The target was ClpS, the bacterial ATP-dependent Clp protease adapter protein.

Target sequence: MPNHRLSSTDVRPAEVVDSGTDVAPDTDRPWIVLVWNDPINLMSYVTLVLQKLFGYSLEKATELMLDVHNKGRAVVSSGTREHAEFDVYRLHEHGLWATMQREDT

Starting nanobody, numbered sequentially rather than by an antibody scheme: QVQLVESGGGLVQPGGSLRLSCAASGFTISDAFMYWVRQAPGKGPEWLSHMLPTSGYKKYTDSVKGRFTISRDNAKNTLYLQMNSLKPDDTAVYYCVAKLVTGPELQYWGQGTQVTVSS

All structures and outcomes here were computed, and none was measured.

## Candidate 1: H50L

With H50L in place, the binder was predicted to bind the target better. In CDR2, Leu50 lay against the target's Tyr89 as His50 had, and the binder's Lys59 now also leaned on that ring. A nonpolar side chain probably suited the aromatic surface better. This became the running best.

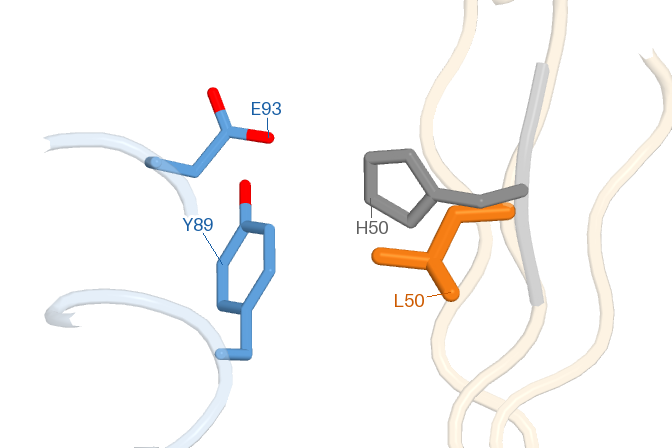
H50L beside the target's Tyr89 and Glu93, with the old side chain gray, the new one orange and target residues blue. These views use one predicted model apiece and draw its polar contacts as dashes; the text goes by what most predictions agree on, which may be fewer bonds.

## Candidate 2: Y57R+K59I

With Y57R+K59I, the modelled association seemed to hold. The pose shifted, and CDR2 position 57 traded the target's Tyr89 for Phe86. Ile59 still touched Tyr89 but lacked lysine's hydrogen bond to it and salt bridge to the target's Glu93. New contacts from the binder's Val101 may have compensated. The running best stayed.

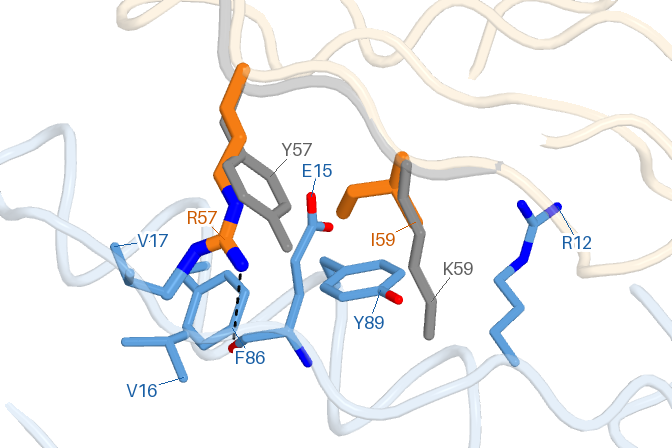
Y57R+K59I with target residues including Phe86 and Tyr89.

## Candidate 3: F33W

Benchmarked against the running best, F33W ranked equally for predicted binding. In CDR1, Trp33 kept phenylalanine's contacts with the target's Glu85 and Val88, reached Met100 and hydrogen-bonded to the Glu85 backbone. The pose shifted, however, and the binder's Tyr57 left the target's Tyr89, perhaps cancelling the gain. Phe33 was retained.

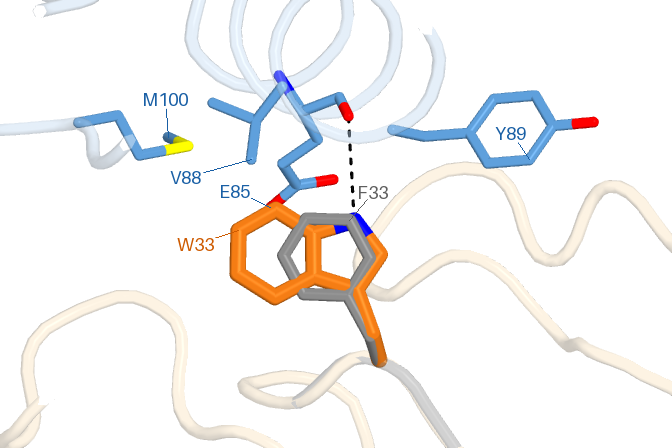
F33W with the target's Glu85, Val88, Tyr89 and Met100.

## Candidate 4: L50D+P53R

The L50D+P53R variant was predicted to bind far less avidly than the running best and was dropped. No reliable pose emerged. In CDR2, Leu50 had covered the target's Tyr89 and Pro53 had rested on its Glu85. A charge against the aromatic ring, or a loop deprived of proline's rigidity, could have been responsible.

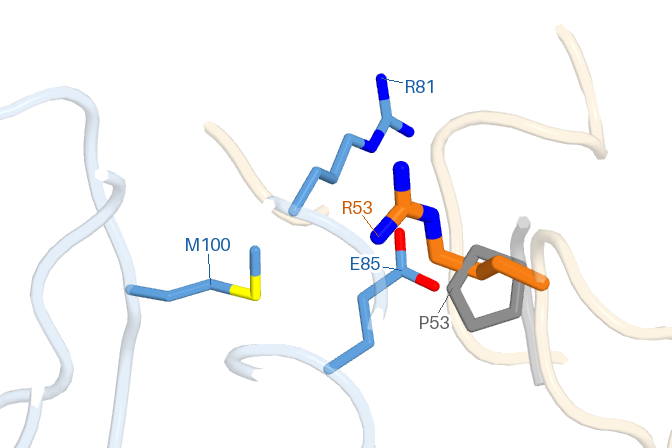
P53R overlaid on the earlier pose, near the target's Arg81, Glu85 and Met100.

## Candidate 5: P53N+T54Y

The P53N+T54Y variant underperformed the running best in predicted binding and was set aside. Both new CDR2 residues hydrogen-bonded to the target's Glu85 through the backbone, but Tyr54 lacked threonine's side-chain bonds to Arg81 and Glu85. As the pose shifted, the binder's Tyr57 left the target's Tyr89 and CDR3 left its Trp31, losses that may have outweighed new contacts around Glu85.

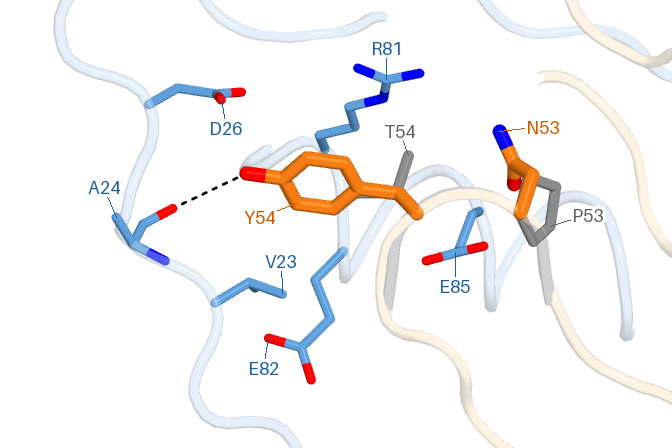
P53N+T54Y with target residues including Arg81, Glu82 and Glu85.

## Candidate 6: L52I+E105V

When L52I+E105V was introduced, the binder was expected to bind worse. In CDR2, Ile52 kept leucine's contact with the target's Tyr89 but lost Phe86. In CDR3, Val105 touched the target's Trp36 and Trp97 but could not replace glutamate's hydrogen bonds to His92, Trp97 and the Ala98 backbone. Either loss may have mattered, and neither mutation was kept.

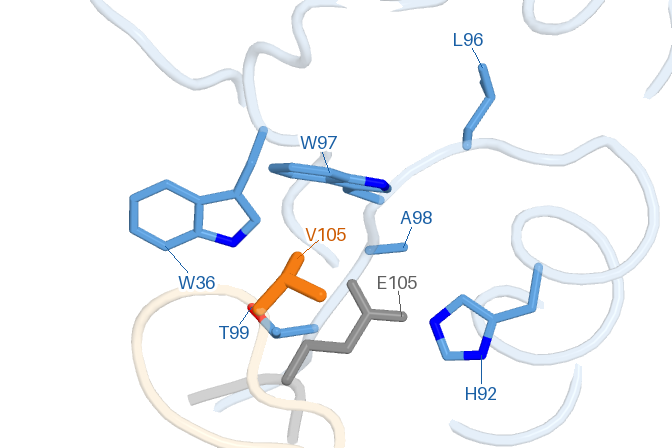
E105V with target residues including Trp36, His92, Trp97 and Ala98.

## Candidate 7: S55H+G103D

With S55H+G103D, the modelled association seemed to deteriorate sharply, and the pair was discarded. The binder could not be placed with confidence. Ser55 in CDR2 had lain against the target's Glu82, and Gly103 in CDR3 had grazed its Thr99. These spots may have had little room, or CDR3 may have needed glycine's flexibility.

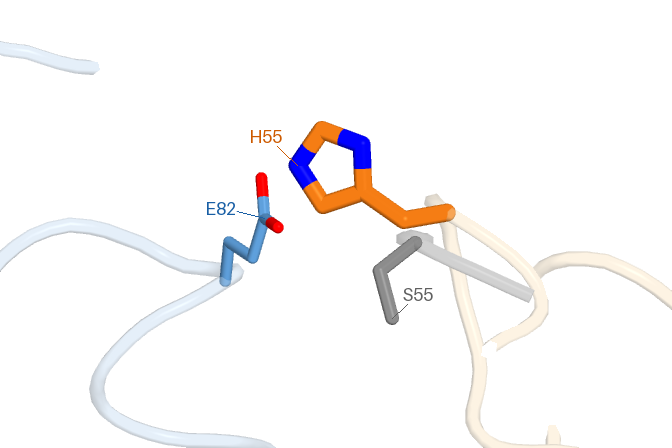
S55H overlaid on the earlier pose, beside the target's Glu82.

## Candidate 8: S30T+K99H

Against the running best, S30T+K99H ranked lower for predicted binding and was not adopted. Thr30 in CDR1 made a backbone hydrogen bond to the target's Arg81, and His99 in CDR3 settled against its His92, where the old residues had only brushed them. These closer contacts did not explain the decline.

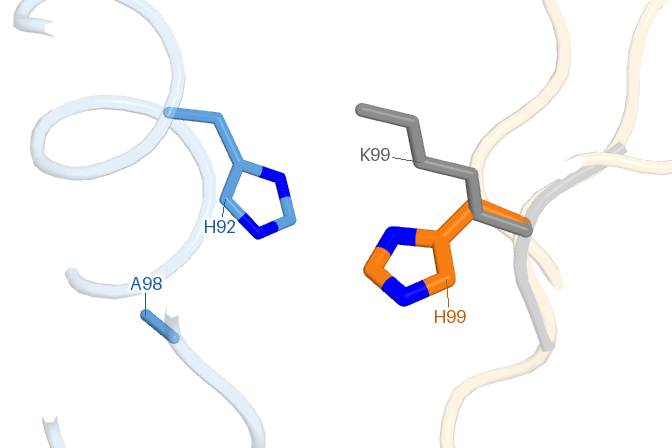
K99H with the target's His92 and Ala98.

## Candidate 9: K99Y

The K99Y variant was judged likely to bind far less avidly than the running best. Tyr99 pressed on the target's His92, but the pose shifted and the binder's Glu105 lost its hydrogen bond to the target's Trp97. Together with the previous candidate, this suggested that a ring here disturbed CDR3 more than a flexible lysine did. Lys99 stayed.

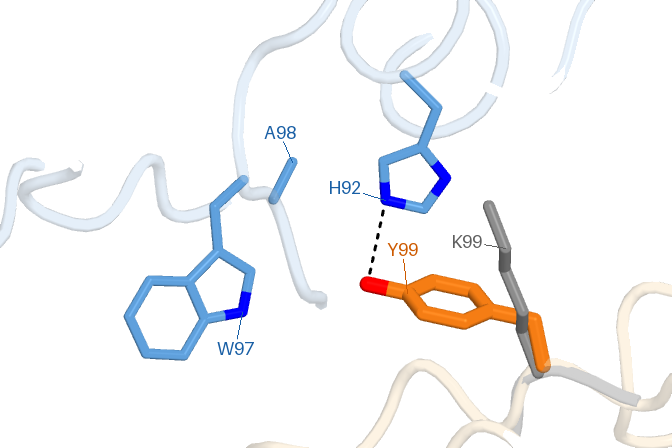
K99Y with the target's His92, Trp97 and Ala98.

## Candidate 10: F33L+L50F

Predicted binding of F33L+L50F fell short of the running best, which remained in place. Leu33 gave up phenylalanine's contacts with the target's Glu85 and Val88 for Tyr89. Phe50 stayed on Tyr89, while the binder's Tyr57 and Lys59 no longer lay against it. Moving the ring from position 33 to 50 apparently fitted this helix less well.

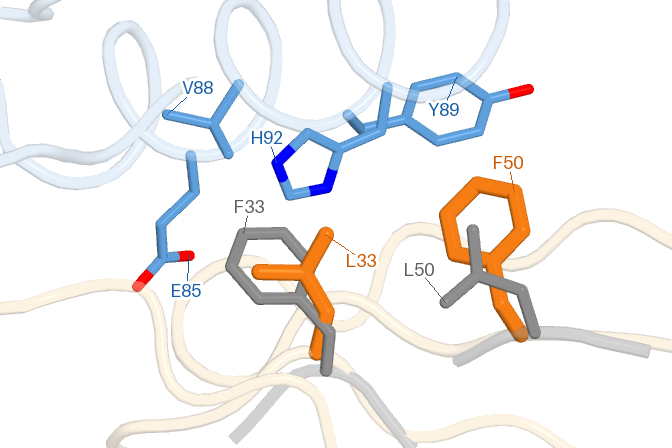
F33L+L50F with the target's Glu85, Val88, Tyr89 and His92.

## Candidate 11: L50M+V101I

Once L50M+V101I was made, the binder was predicted to bind better. Met50 remained on the target's Tyr89. In CDR3, Ile101 kept valine's contacts with the target's Trp31 and Met100 and added a backbone-to-backbone hydrogen bond with Met100. The binder's Phe33 reached the target's His92, although Lys59 lost its salt bridge to Glu93. Fuller nonpolar packing plausibly helped, and the pair entered the running best together.

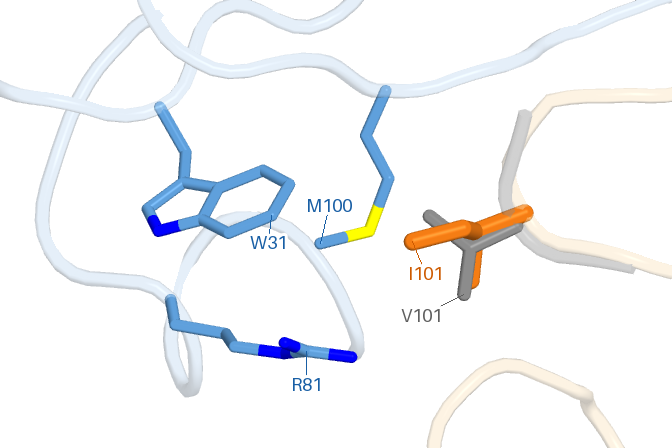
V101I with the target's Trp31, Arg81 and Met100.

## Candidate 12: F33W+L106P

With F33W+L106P, the computed association seemed to weaken, so neither mutation was retained. Trp33 again reached the target's Met100 and the Glu85 backbone, but lost His92. Position 106 in CDR3 had no stable target contact before or after. Since F33W alone had been neutral in an earlier design, proline may have distorted the loop, though this was not tested separately.

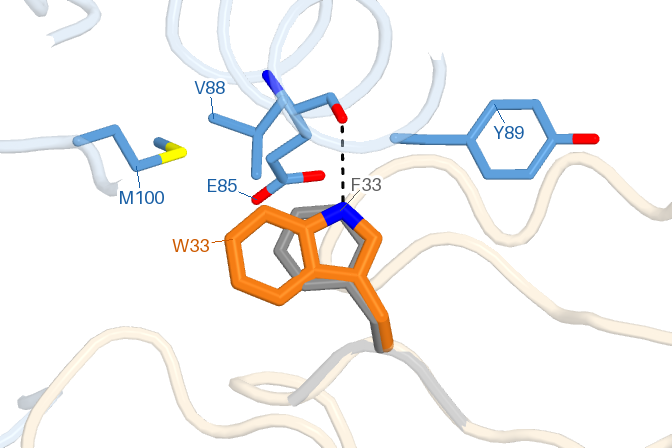
F33W with the target's Glu85, Val88, Tyr89 and Met100.

## Candidate 13: T54S+E105Y

Compared with the running best, T54S+E105Y ranked higher for predicted binding. Ser54 packed less than threonine but preserved the backbone and side-chain hydrogen bonds to the target's Glu85. Glu105 had by then touched only the target's Trp97, whereas Tyr105 lay against both His92 and Trp97, rings that plausibly suited an aromatic partner. The binder's Lys59 also regained its salt bridge to Glu93. Both mutations were carried forward.

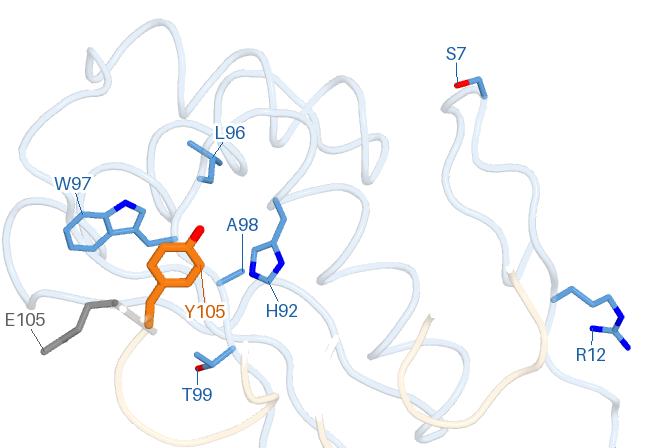
E105Y with target residues including His92, Leu96 and Trp97.

## Candidate 14: D31Y+I101V

The D31Y+I101V variant was expected to bind less avidly than the running best and was passed over. In CDR1, Tyr31 only skimmed the target's Arg81, with which aspartate had formed a salt bridge. Val101 held on to the target's Met100 but exchanged Trp31 for Val88. The missing charge pair, the shorter side chain or both could have accounted for the decline.

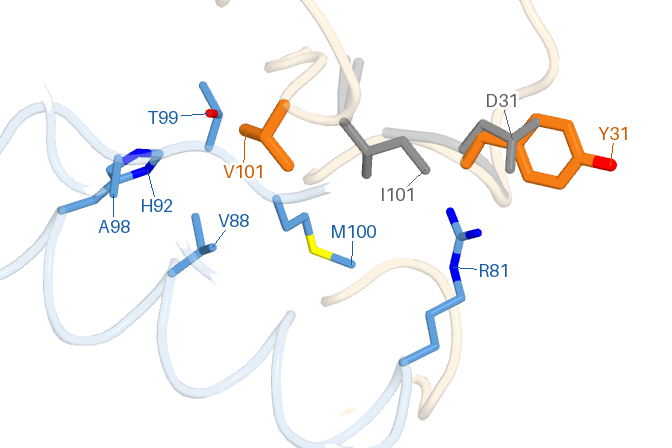
D31Y+I101V with target residues including Arg81, Val88 and Met100.

## Candidate 15: S54G+Y105E

Modelled binding of S54G+Y105E lagged far behind the running best, which was kept. The binder adopted a different pose. Gly54 had no lasting contact in place of serine's hydrogen bonds to the target's Glu85, and Glu105 lay away from His92 and Trp97, just grazing the target's Pro13. Earlier designs had tolerated Glu105, which cast suspicion on the glycine without isolating it.

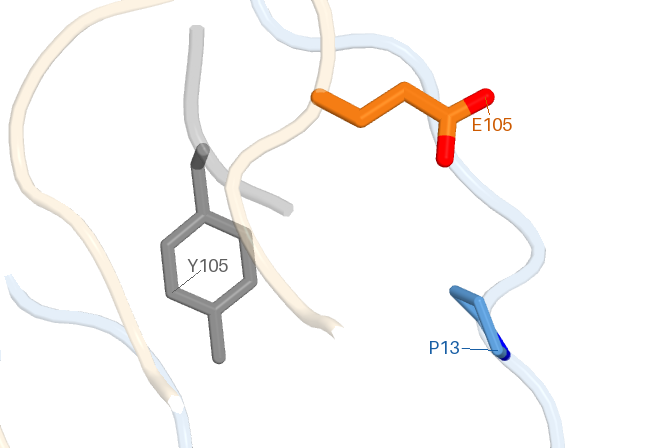
Y105E with the target's Pro13.

## Candidate 16: F33Y+P53R

Given F33Y+P53R, the binder was predicted to bind much worse, and the pair was rejected. No trustworthy pose was found. Tyrosine added a hydroxyl where Phe33 had fitted against the target's Glu85, Val88, Tyr89 and His92. Arg53 had now appeared in both this collapse and that of candidate 4, hinting that it could not replace proline despite the nearby acidic Glu85.

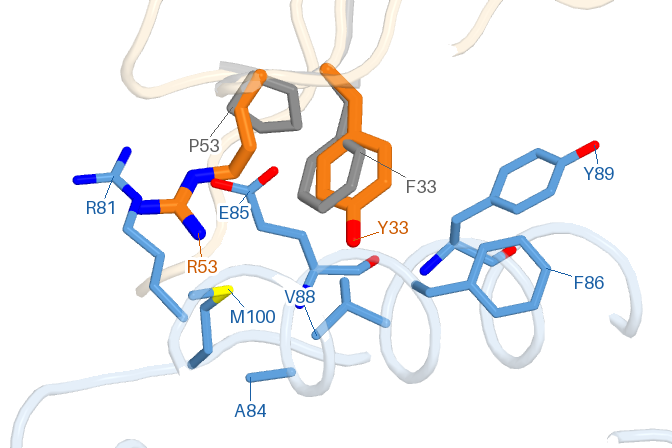
F33Y+P53R overlaid on the earlier pose, with target residues including Glu85, Val88 and Tyr89.

## Candidate 17: D31E+F33S

With D31E+F33S, the predicted association seemed to deteriorate greatly, and the running best stood. The binder's placement was again uncertain. Glu31 preserved the charge that had paired with the target's Arg81, but Ser33 removed the ring spanning the helix from Glu85 to His92, making it the likelier, though unproven, cause.

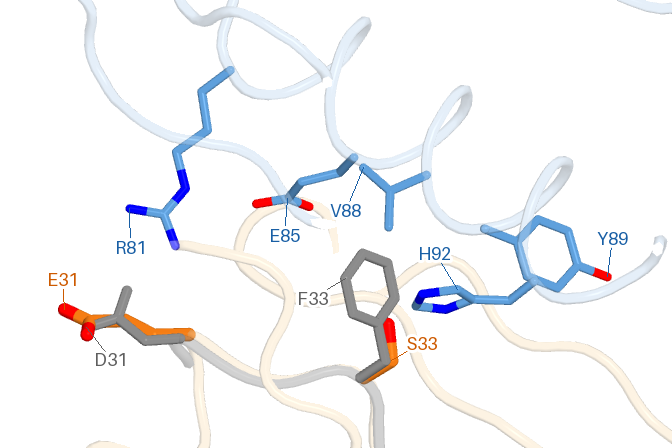
D31E+F33S overlaid on the earlier pose, with the target's Arg81, Glu85, Val88, Tyr89 and His92.

## The final design

Candidate 13 was the best overall, carrying H50M+T54S+V101I+E105Y relative to the start. Its predicted binding was far better than the starting nanobody's, and its interface was modelled with confidence.

Final sequence: QVQLVESGGGLVQPGGSLRLSCAASGFTISDAFMYWVRQAPGKGPEWLSMMLPSSGYKKYTDSVKGRFTISRDNAKNTLYLQMNSLKPDDTAVYYCVAKLITGPYLQYWGQGTQVTVSS

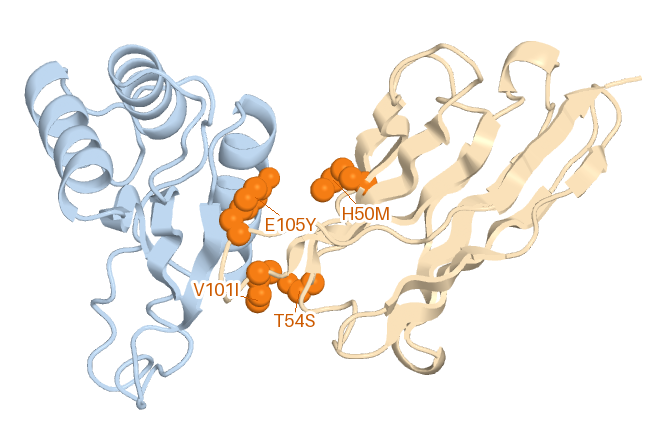
The final complex, with the target pale blue, the binder pale orange and side chains that differ from the start as orange spheres.

## What the target wanted

Along the target's helix, the predictions favored an aromatic ring at binder position 33, with phenylalanine sufficient, and leucine or methionine at 50, joining Leu52 and Tyr57 around the target's Tyr89. They favored Pro53 and a small hydroxyl side chain at 54 against the target's Glu85. The binder's Asp31 paired with Arg81 and its Lys59 with Glu93, though the latter salt bridge appeared dispensable.

In CDR3, the predictions favored isoleucine at 101, against the target's Trp31 and Met100, and tyrosine at 105, against its His92 and Trp97. Each arrived with a second mutation, so their individual contributions remained uncertain.

The clearest thing to avoid was a ring at binder position 99, where tyrosine alone sharply lowered predicted binding. Serine at 33, aspartate at 50, arginine at 53, glycine at 54, histidine at 55 and aspartate at 103 were also disfavored, but only as members of pairs. Extra contacts often brought no predicted gain when they displaced existing ones.